Side-chain requirements of a minibinder against a bacterial lipid A acyltransferase

A surface that mixes hydrocarbon with charge poses a double problem, since a binder must cover the nonpolar groups without stranding polar ones away from water. The site studied here, on a bacterial lipid A biosynthesis acyltransferase, was of this kind: a helical patch rich in methionine and alanine, bordered by arginines and a phenylalanine-bearing loop. All structures and binding effects described here were computed, and none was measured.

The target sequence was: MALKKQLEALGHWFFYMTMRVFGHGGGSVLLVPVIFCYALCSRGIHRTVRPYFNHRFPGRKAWKYWWYTFKNLLSFGQVLVDRGWIGLTGDSSFDGEFIGYNTLLDLIEKKKGVVLLTGHVGNWQAALANLDGLPVRVHALMQYDRQAVAKHFFDIRGKRSFEIIDADGPFGGMIDAAAALQRGEVVTIMGDRLISGSSSGVDFLGEPMKLPDAAYMLAATAGAPVAVLFAAKTGRKTYQLKMWDYFYPRYEDRSRRALMLRECAGKYIAAMEAYLQQFPFQWYNFYNIWKQ

The starting 90-residue minibinder was: MKEVQDELKKEFYKAAYEVDENGEASPEAWKKVFNLAYELLEEAGEKNIKDVEEVIKLLYDLSDAKESDDQLEYAIKIGIILEKLKQINQ

Modelled complex:
Amino acid sequence: MALKKQLEALGHWFFYMTMRVFGHGGGSVLLVPVIFCYALCSRGIHRTVRPYFNHRFPGRKAWKYWWYTFKNLLSFGQVLVDRGWIGLTGDSSFDGEFIGYNTLLDLIEKKKGVVLLTGHVGNWQAALANLDGLPVRVHALMQYDRQAVAKHFFDIRGKRSFEIIDADGPFGGMIDAAAALQRGEVVTIMGDRLISGSSSGVDFLGEPMKLPDAAYMLAATAGAPVAVLFAAKTGRKTYQLKMWDYFYPRYEDRSRRALMLRECAGKYIAAMEAYLQQFPFQWYNFYNIWKQ
Amino acid sequence: MKEVQDELKKEFYKAAYEVDENGEASPEAWKKVFNLAYELLEEAGEKNIKDVEEVIKLLYDLSDAKESDDQLEYAIKIGIILEKLKQINQ
């Protein structure tokens, strides 16, 4: 265990030194053989990722699923290289495109707040940083263990452009989230991973699964819209942030609440499926989401 | 007016905390909250009277919640009420 941690630290140091000497491109090139070796040696990661690719690309030969796992890991590695490079150098040459930005501004202008529902896709942490330009404060709902990791990563740069709401705190951070929406501000929530709490069933890639639905209840009670926003890496130093849908969760009475929550989760997962048609290797949920 | 507003926020937070711990707040806790809410309404100018009336409506909706089956909705309403109280006369 201690030797494994020492080897990991040495590997990270070597990566940083490679980037300092050979630049962003050097880090990107070094990543390929590193991920290839990892994919050859780690049976656990293939077992973890394979259920998704079986559903996304059914009926393929076994070597293709090895290749898809490699591409998924390489894609994730490239996102980490980009974040490390930006953190190390402050490089501002990354191009960003925000499709639906004016729509988001229009939603903010209604002064009801906005729930930004996203997922573990592309470089979502960099997407949070790109929300600086909004005319209102942005709050990220995060679990305690992920707060520490996120704070450490952004604190290396010495700058953070969003507030953090503790998802493990009292009421799951919903008091603070609701207050932010009441101020007309933005709350970002991950919609693609159920850890705990209430959930709704949806069909995803032909098989039923459960998604968290607290975001839709928050929006419905506060009178705020939900905007589904996904990030994707589209080139070497290019990213796209796109609004794939927006809607107002509403229900007439308590007997219709469960239906409203299920319909909203259905809209979210349809947007995710559309995203994965275009970017099948940029979803970074390294567990079997159908086993919940 | 501000003194009553601050006291109302304090007493509402206490009542909400009793609900979190015990599943409900005492009738005396809610009585204090409503007494302060109506005192705030009497002190409200014409600019603020609608805002205070809305808070009172939300307080009734929250106090009538007899079951804690939906703790999520309860928490969201607490956050809305606290922020609306903070915004009065701003």
């Amino acid at each position: 265990m201690a030797l494994k941690k020492q080897l990991e630290a040495l590997g990270h140091w070597f990566f940083y030194m490679t980037m300092r000497v050979f630049g962003h491109g050097g880090g990107s090139v070094l990543l390929v053989p590193v991920i290839f070796c990892y994919a050859l040696c780690s049976r656990g990661i293939h077992r973890t990722v394979r259920p998704y690719f079986n559903h996304r690309f059914p009926g393929r030969k076994a070597w293709k699923y090895w290749w898809y796992t490699f591409k998924n890991l390489l894609s994730f590695g490239q996102v980490l290289v980009d974040r490390g490079w930006i953190g190390l150098t402050g490089d501002s040459s990354f191009d960003g495109e925000f499709i639906g930005y004016n729509t988001l501004l229009d939603l903010i202008e209604k002064k009801k707040g906005v729930v930004l529902l996203t997922g573990h896709v592309g470089n979502w942490q960099a997407a949070l940083a790109n929300l600086d330009g909004l005319p209102v404060r942005v709050h990220a709902l995060m679990q305690y263990d992920r707060q520490a990791v996120a704070k450490h990563f952004f604190d290396i740069r010495g700058k953070r452009s969003f507030e953090i709401i503790d998802a493990d705190g009292p009421f799951g951070g919903m008091i603070d989230a609701a207050a932010a929406l009441q101020r007309g501000e933005v709350v970002t929530i991950m919609g693609d991973r159920l850890i705990s709490g209430s959930s709704s069933g949806v069909d995803f890639l032909g098989e039923p699964m459960k998604l968290p639905d607290a975001a839709y209840m928050l929006a419905a009670t506060a009178g705020a819209p939900v905007a589904v926003l996904f990030a994707a890496k589209t080139g070497r130093k290019t990213y796209q942030l796109k609004m794939w849908d927006y809607f107002y969760p509403r229900y007439e009475d308590r007997s219709r609440r469960a239906l409203m929550l299920r319909e909203c989760a259905g809209k979210y997962i349809a947007a995710m499926e559309a995203y994965l048609q275009q970017f099948p290797f940029q979803w970074y949920n390294f567990y079997n989401i159908w086993k919940q | 007016m501000k003194e009553v507003q601050d006291e109302l926020k304090k007493e509402f937070y206490k009542a909400a905390y009793e609900v979190d711990e015990n599943g409900e707040a005492s009738p005396e806790a809610w009585k204090k909250v409503f007494n302060l809410a109506y005192e705030l309404l009497e002190e409200a100018g014409e600019k603020n009277i609608k805002d205070v009336e809305e808070v009172i409506k939300l307080l009734y909706d929250l106090s009538d919640a007899k079951e804690s089956d939906d703790q999520l909705e309860y928490a969201i309403k607490i956050g809305i009420i606290l922020e609306k109280l903070k915004q009065i006369n701003q």

Below, positions up to 90 belong to the binder and higher numbers to the target. In the starting model, binder helix 4 laid L72, I76 and I80 across the patch, with D70, E73 and E83 pairing with arginines at its edges, while helix 1 reached target F171 through D20. Each mutant was made from, and compared with, the best design so far, termed the reference.

The first mutant, D61→E/E67→P/I80→Y, was predicted to be strongly deleterious. I80 had rested against target T221 and A222, whereas the tyrosine lay against Q182, and nearby E73, I76 and K77 each lost packing. The ring may have been too large for the isoleucine's place. Positions 61 and 67 made no lasting target contact, although a proline in the loop could have acted indirectly.

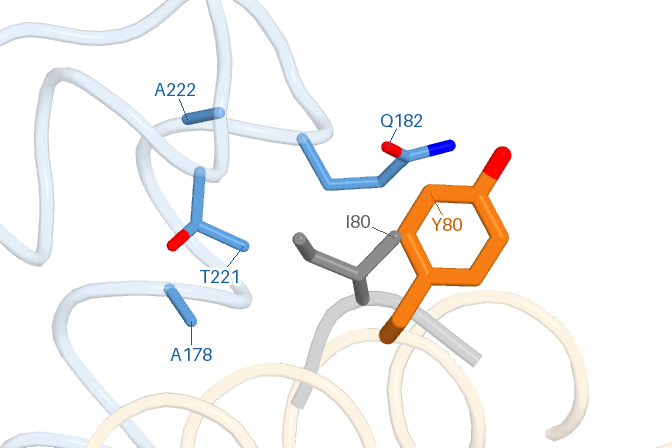
I80→Y beside target A178, Q182, T221 and A222, with the old side chain gray, the new one orange and target residues blue. These views use one predicted model apiece and draw its polar contacts as dashes; the discussion ignores those that don't recur across predictions.

D20→L/E83→Y/Q87→L was predicted to be neutral and was not retained. The tyrosine kept the packing of E83 against target A179, Q182 and R183 but gave up the salt bridge to R183. L20 drew away from F171, and L87 found no stable partner. New contacts from binder F12 and Y13 to I175 may have offset these losses.

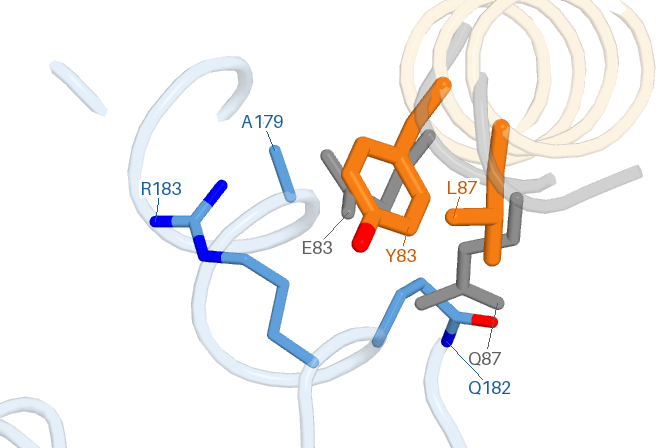
E83→Y and Q87→L with target A179, Q182 and R183.

For E73→Q/I78→Q/Q87→R, the predicted effect was deleterious. Q73 formed hydrogen bonds to target T221 and Y251 in place of salt bridges to R254 and R257. Q78 only grazed I175, against which the isoleucine had packed, and position 87 remained peripheral. The loss of either charge pairing or nonpolar contact could account for the result.

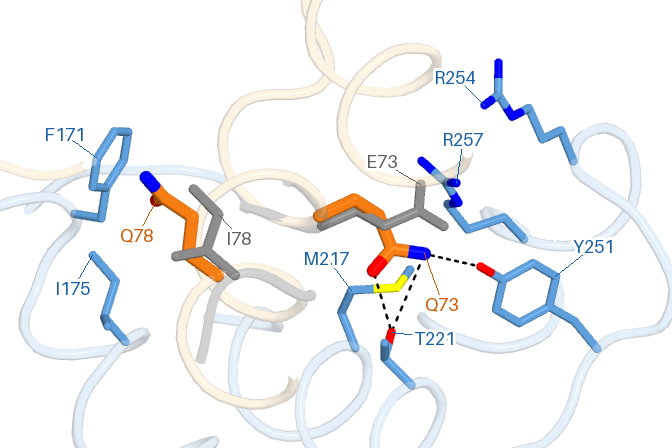
E73→Q and I78→Q among target I175, T221, Y251, R254 and R257.

E73→S/I76→E/I80→Q was predicted to be strongly deleterious, and the complex could not be modelled reliably. In the reference, I76 occupied the centre of the patch, among target M174, A178, M217, L218 and T221. Burying a carboxylate there would probably be costly, but the mutant also removed the charge at 73 and the hydrophobic side chain at 80.

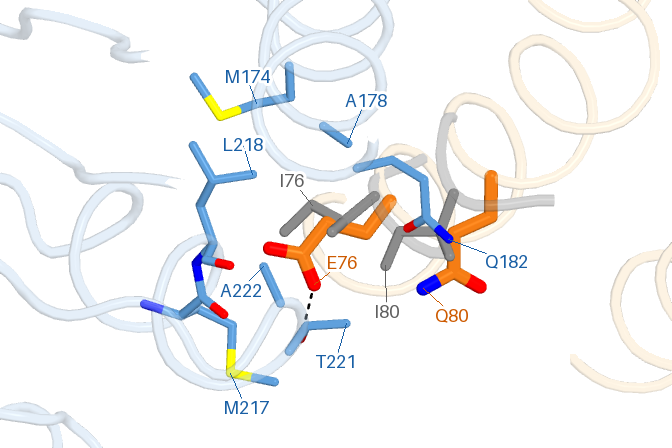
I76→E and I80→Q with target M174, A178, M217, L218, T221 and A222.

A strongly deleterious effect was also predicted for L72→P/E73→D/Q87→R. L72 had fitted against target M174, A214 and M217, but proline only brushed M217 and may have distorted the early part of helix 4. The shorter acid at 73 made a hydrogen bond to T221 and neither salt bridge, suggesting that reach mattered as well as charge. R87 again made little contact.

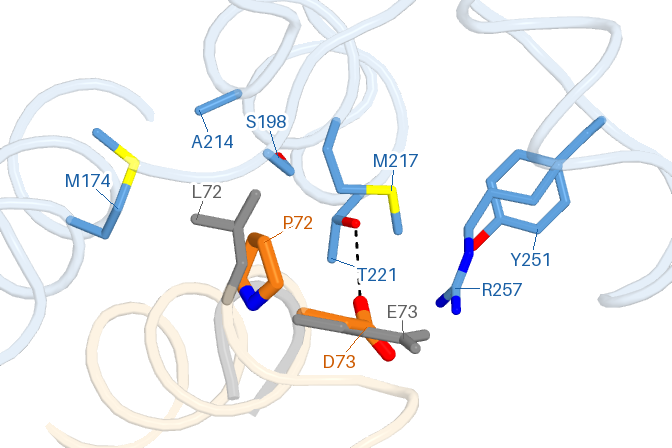
L72→P and E73→D near target M174, A214, M217, T221 and R257.

The mutant D20→R/G79→Y/E83→W was predicted to be deleterious. R20 gained a salt bridge to target D168 and hydrogen bonds to the loop backbone, and Y79 packed against I175 and A179, which glycine had scarcely reached. However, W83 could not form the salt bridge to R183, I76 lost A178 and M217, and I78 lost I175. The added bulk may have shifted helix 4 on the patch.

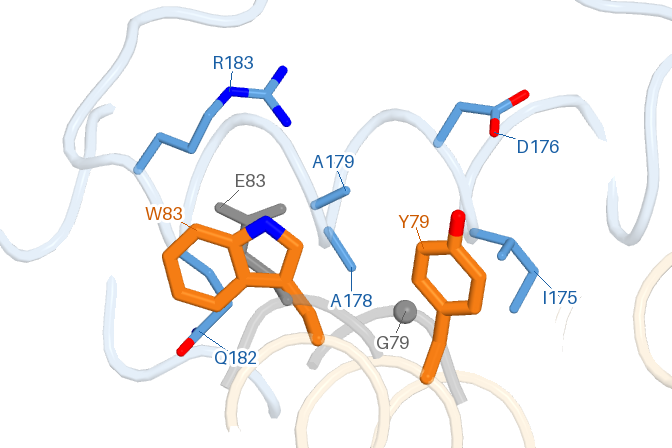
G79→Y and E83→W facing target I175, A179, Q182 and R183.

The aromatic combination L72→F/A75→Y/I76→F was predicted to be strongly deleterious. All of the rings found partners: F72 extended to target L218 and T221, Y75 to M174 and I175, and F76 moved towards Q182 and A222. Meanwhile, the salt bridges from D70 to R257 and from E73 to R254 disappeared. Broader nonpolar contact apparently came at the expense of the fit of the helix as a whole.

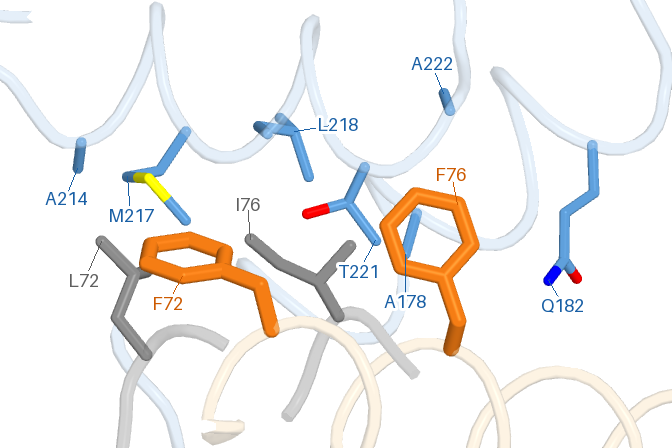
L72→F and I76→F against target A178, Q182, A214, M217, L218, T221 and A222.

Y17→R/D69→L/A75→S was predicted to be beneficial and became the reference. On helix 1, R17 packed against target F171, whereas the tyrosine had lacked a regular partner. S75 kept the alanine's contact with that ring, and binder Y13 and I78 joined it, although I76 lost A178. L69, at the start of helix 4, only skimmed R254. Fuller enclosure of F171 was a plausible cause, but no single mutation could be credited.

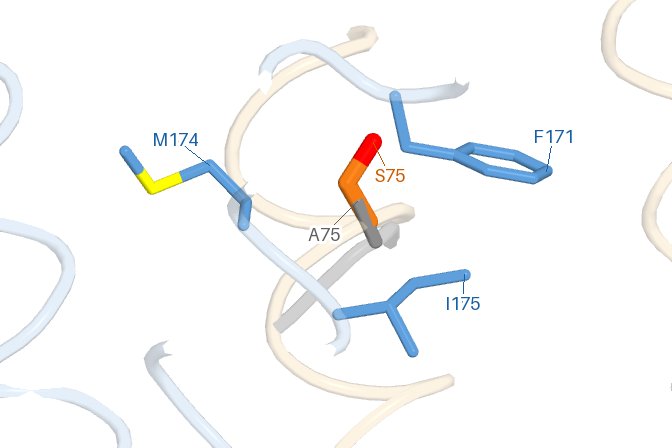
A75→S beside target F171, M174 and I175.

On this new background, L41→Y/I49→K/I80→Y was predicted to be strongly deleterious and gave no dependable binding geometry. L41 and I49, in helices 2 and 3, had not engaged the target, so their replacement may have disturbed the binder's own fold. Tyrosine at 80 had now appeared in two poor mutants, though never alone.

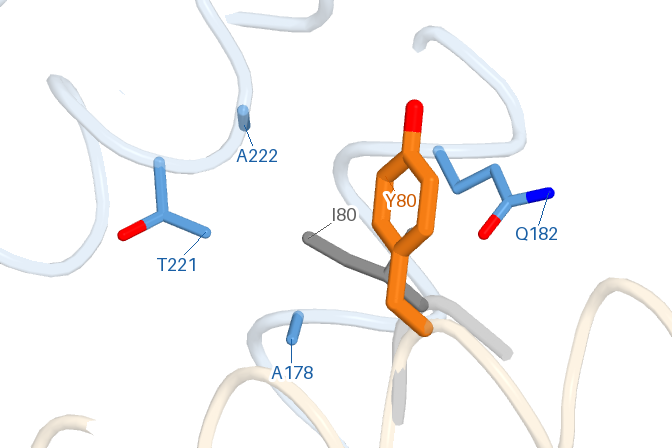
I80→Y with target A178, Q182, T221 and A222.

The prediction for D20→L/L69→F/S75→Y was deleterious. L20 and Y75 both still met target F171, and F69 packed against R254, but R17 and I78 lost their contacts with F171. A large ring at 75 may have crowded out the side chains that had gathered around this phenylalanine.

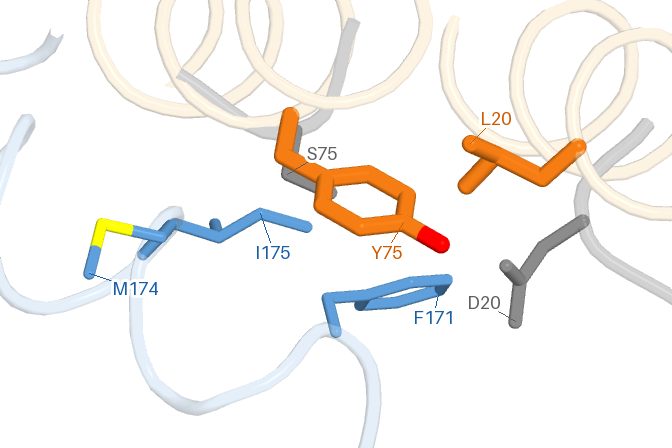
D20→L and S75→Y around target F171, M174 and I175.

L72→I/K77→E/E83→D was predicted to be strongly deleterious. No trustworthy pose emerged, so only the former contacts offered clues. The mutations put a β-branched residue where leucine had met target M174, A214 and M217, reversed a charge beside T221, and shortened the acid that had reached R183. Any of these could have contributed, even the two that looked conservative.

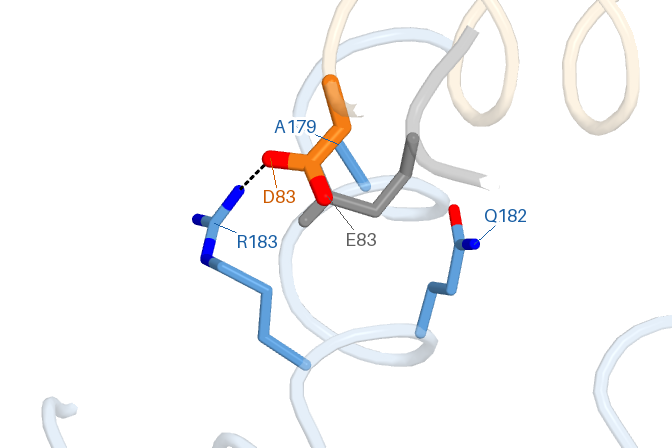
E83→D near target A179, Q182 and R183.

With D70→Y/S75→L/I78→F, the predicted effect was deleterious. Y70 lay against target R257 without the former salt bridge, and E73 lost its pairing with R254 while gaining a hydrogen bond to Y251. L75 still touched F171, but F78 left that ring and hardly reached I175. Larger hydrophobic residues thus seemed to weaken charge pairing without improving packing.

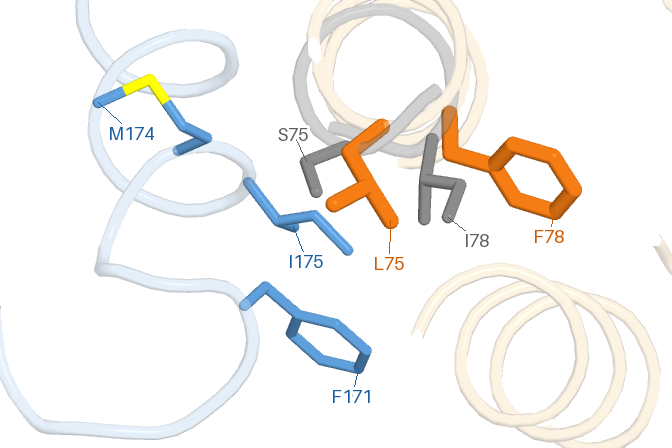
S75→L and I78→F with target F171, M174 and I175.

A16→S/D70→Q/G79→S was predicted to be strongly beneficial and was carried forward as the reference. Both serines packed against target I175, and S79 also formed a hydrogen bond to its backbone. Q70 exchanged the salt bridge to R257 for hydrogen bonds to both R254 and R257, while E73 lost its bridge to R254. On helix 1, Y13 and R17 left F171, Y13 now met P170 and hydrogen-bonded to D176, and F12 reached I175. Serine at 79 plausibly filled a small gap without the bulk of the earlier tyrosine, although its contribution was not isolated.

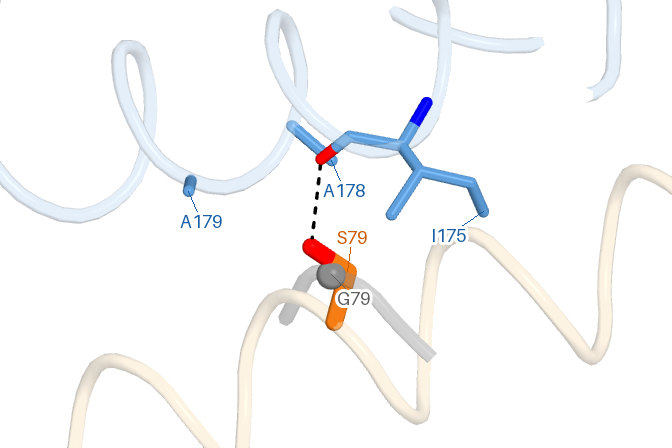
G79→S next to target I175, A178 and A179.

S16→A/E67→S/K77→Q was predicted to be neutral, leaving the reference unchanged. A16 made only glancing contact with target I175, S67 lost the salt bridge to R257 that E67 had by now acquired, and Q77 packed against T221 as lysine had. Q70 lost its arginine contacts, perhaps compensated by new packing of Y74 on R254 and I76 on M217. The hydroxyl at 16 therefore appeared dispensable, at least in this combination.

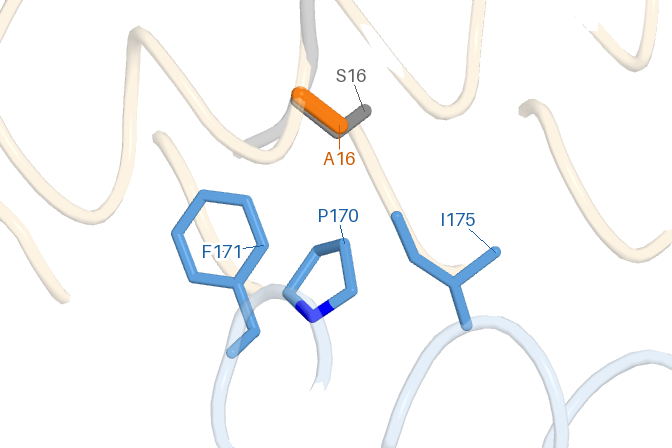
S16→A beside target P170, F171 and I175.

L69→F/E73→P/E83→Q was predicted to be strongly deleterious, and the binder could not be placed with confidence. In the reference, L69 lay against target R257 and L261, E73 engaged M217, Y251 and R257, and E83 paired with R183. Both salt bridges were now impossible, and proline, which lacks a backbone amide hydrogen, probably disrupted helix 4 as well.

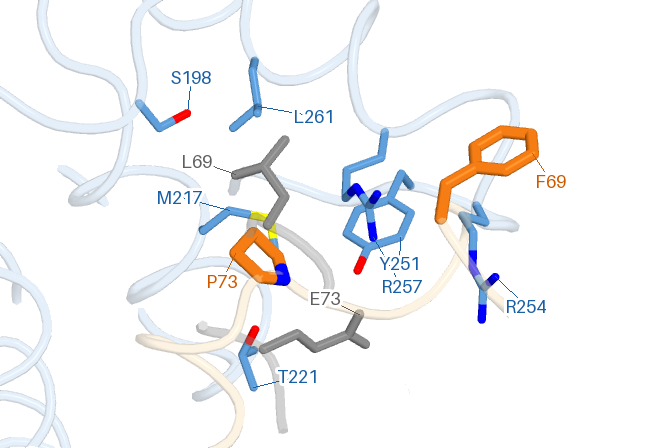
L69→F and E73→P, laid onto the earlier design's pose, with target M217, Y251, R254, R257 and L261.

The best design overall carried A16→S/Y17→R/D69→L/D70→Q/A75→S/G79→S. Together these mutations were predicted to be strongly beneficial relative to the start, and the interface was modelled with confidence.

Its sequence was: MKEVQDELKKEFYKASREVDENGEASPEAWKKVFNLAYELLEEAGEKNIKDVEEVIKLLYDLSDAKESLQQLEYSIKISIILEKLKQINQ

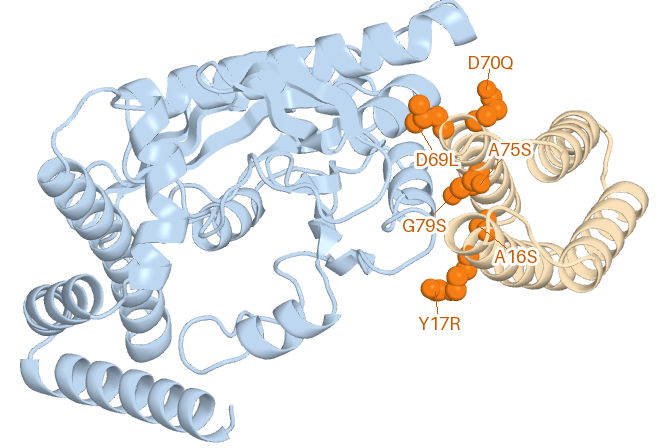
The final complex, with the target pale blue, the binder pale orange and side chains that differ from the start as orange spheres.

Although the mutations were only ever assessed in groups, the predictions favored an intact helix 4 with aliphatic L72, I76 and I80 covering target M174, A178 and the face from A214 to A222. They favored small residues where the helix passed F171 and I175, namely serine at 75 and 79, with helix 1 meeting the same region through F12, Y13, R17 and D20. At the arginine edge, they favored polar side chains with reach: glutamate at 73 for Y251 and R257, and glutamine at 70 for R254 and R257. E83 paired with R183 at the opposite edge, though tyrosine was tolerated there in one combination. The predictions disfavored mutants with proline in helix 4, polar residues at 76 and 80, or aromatic rings at 72, 75, 76, 78, 79 or 80, even when those rings made new contacts.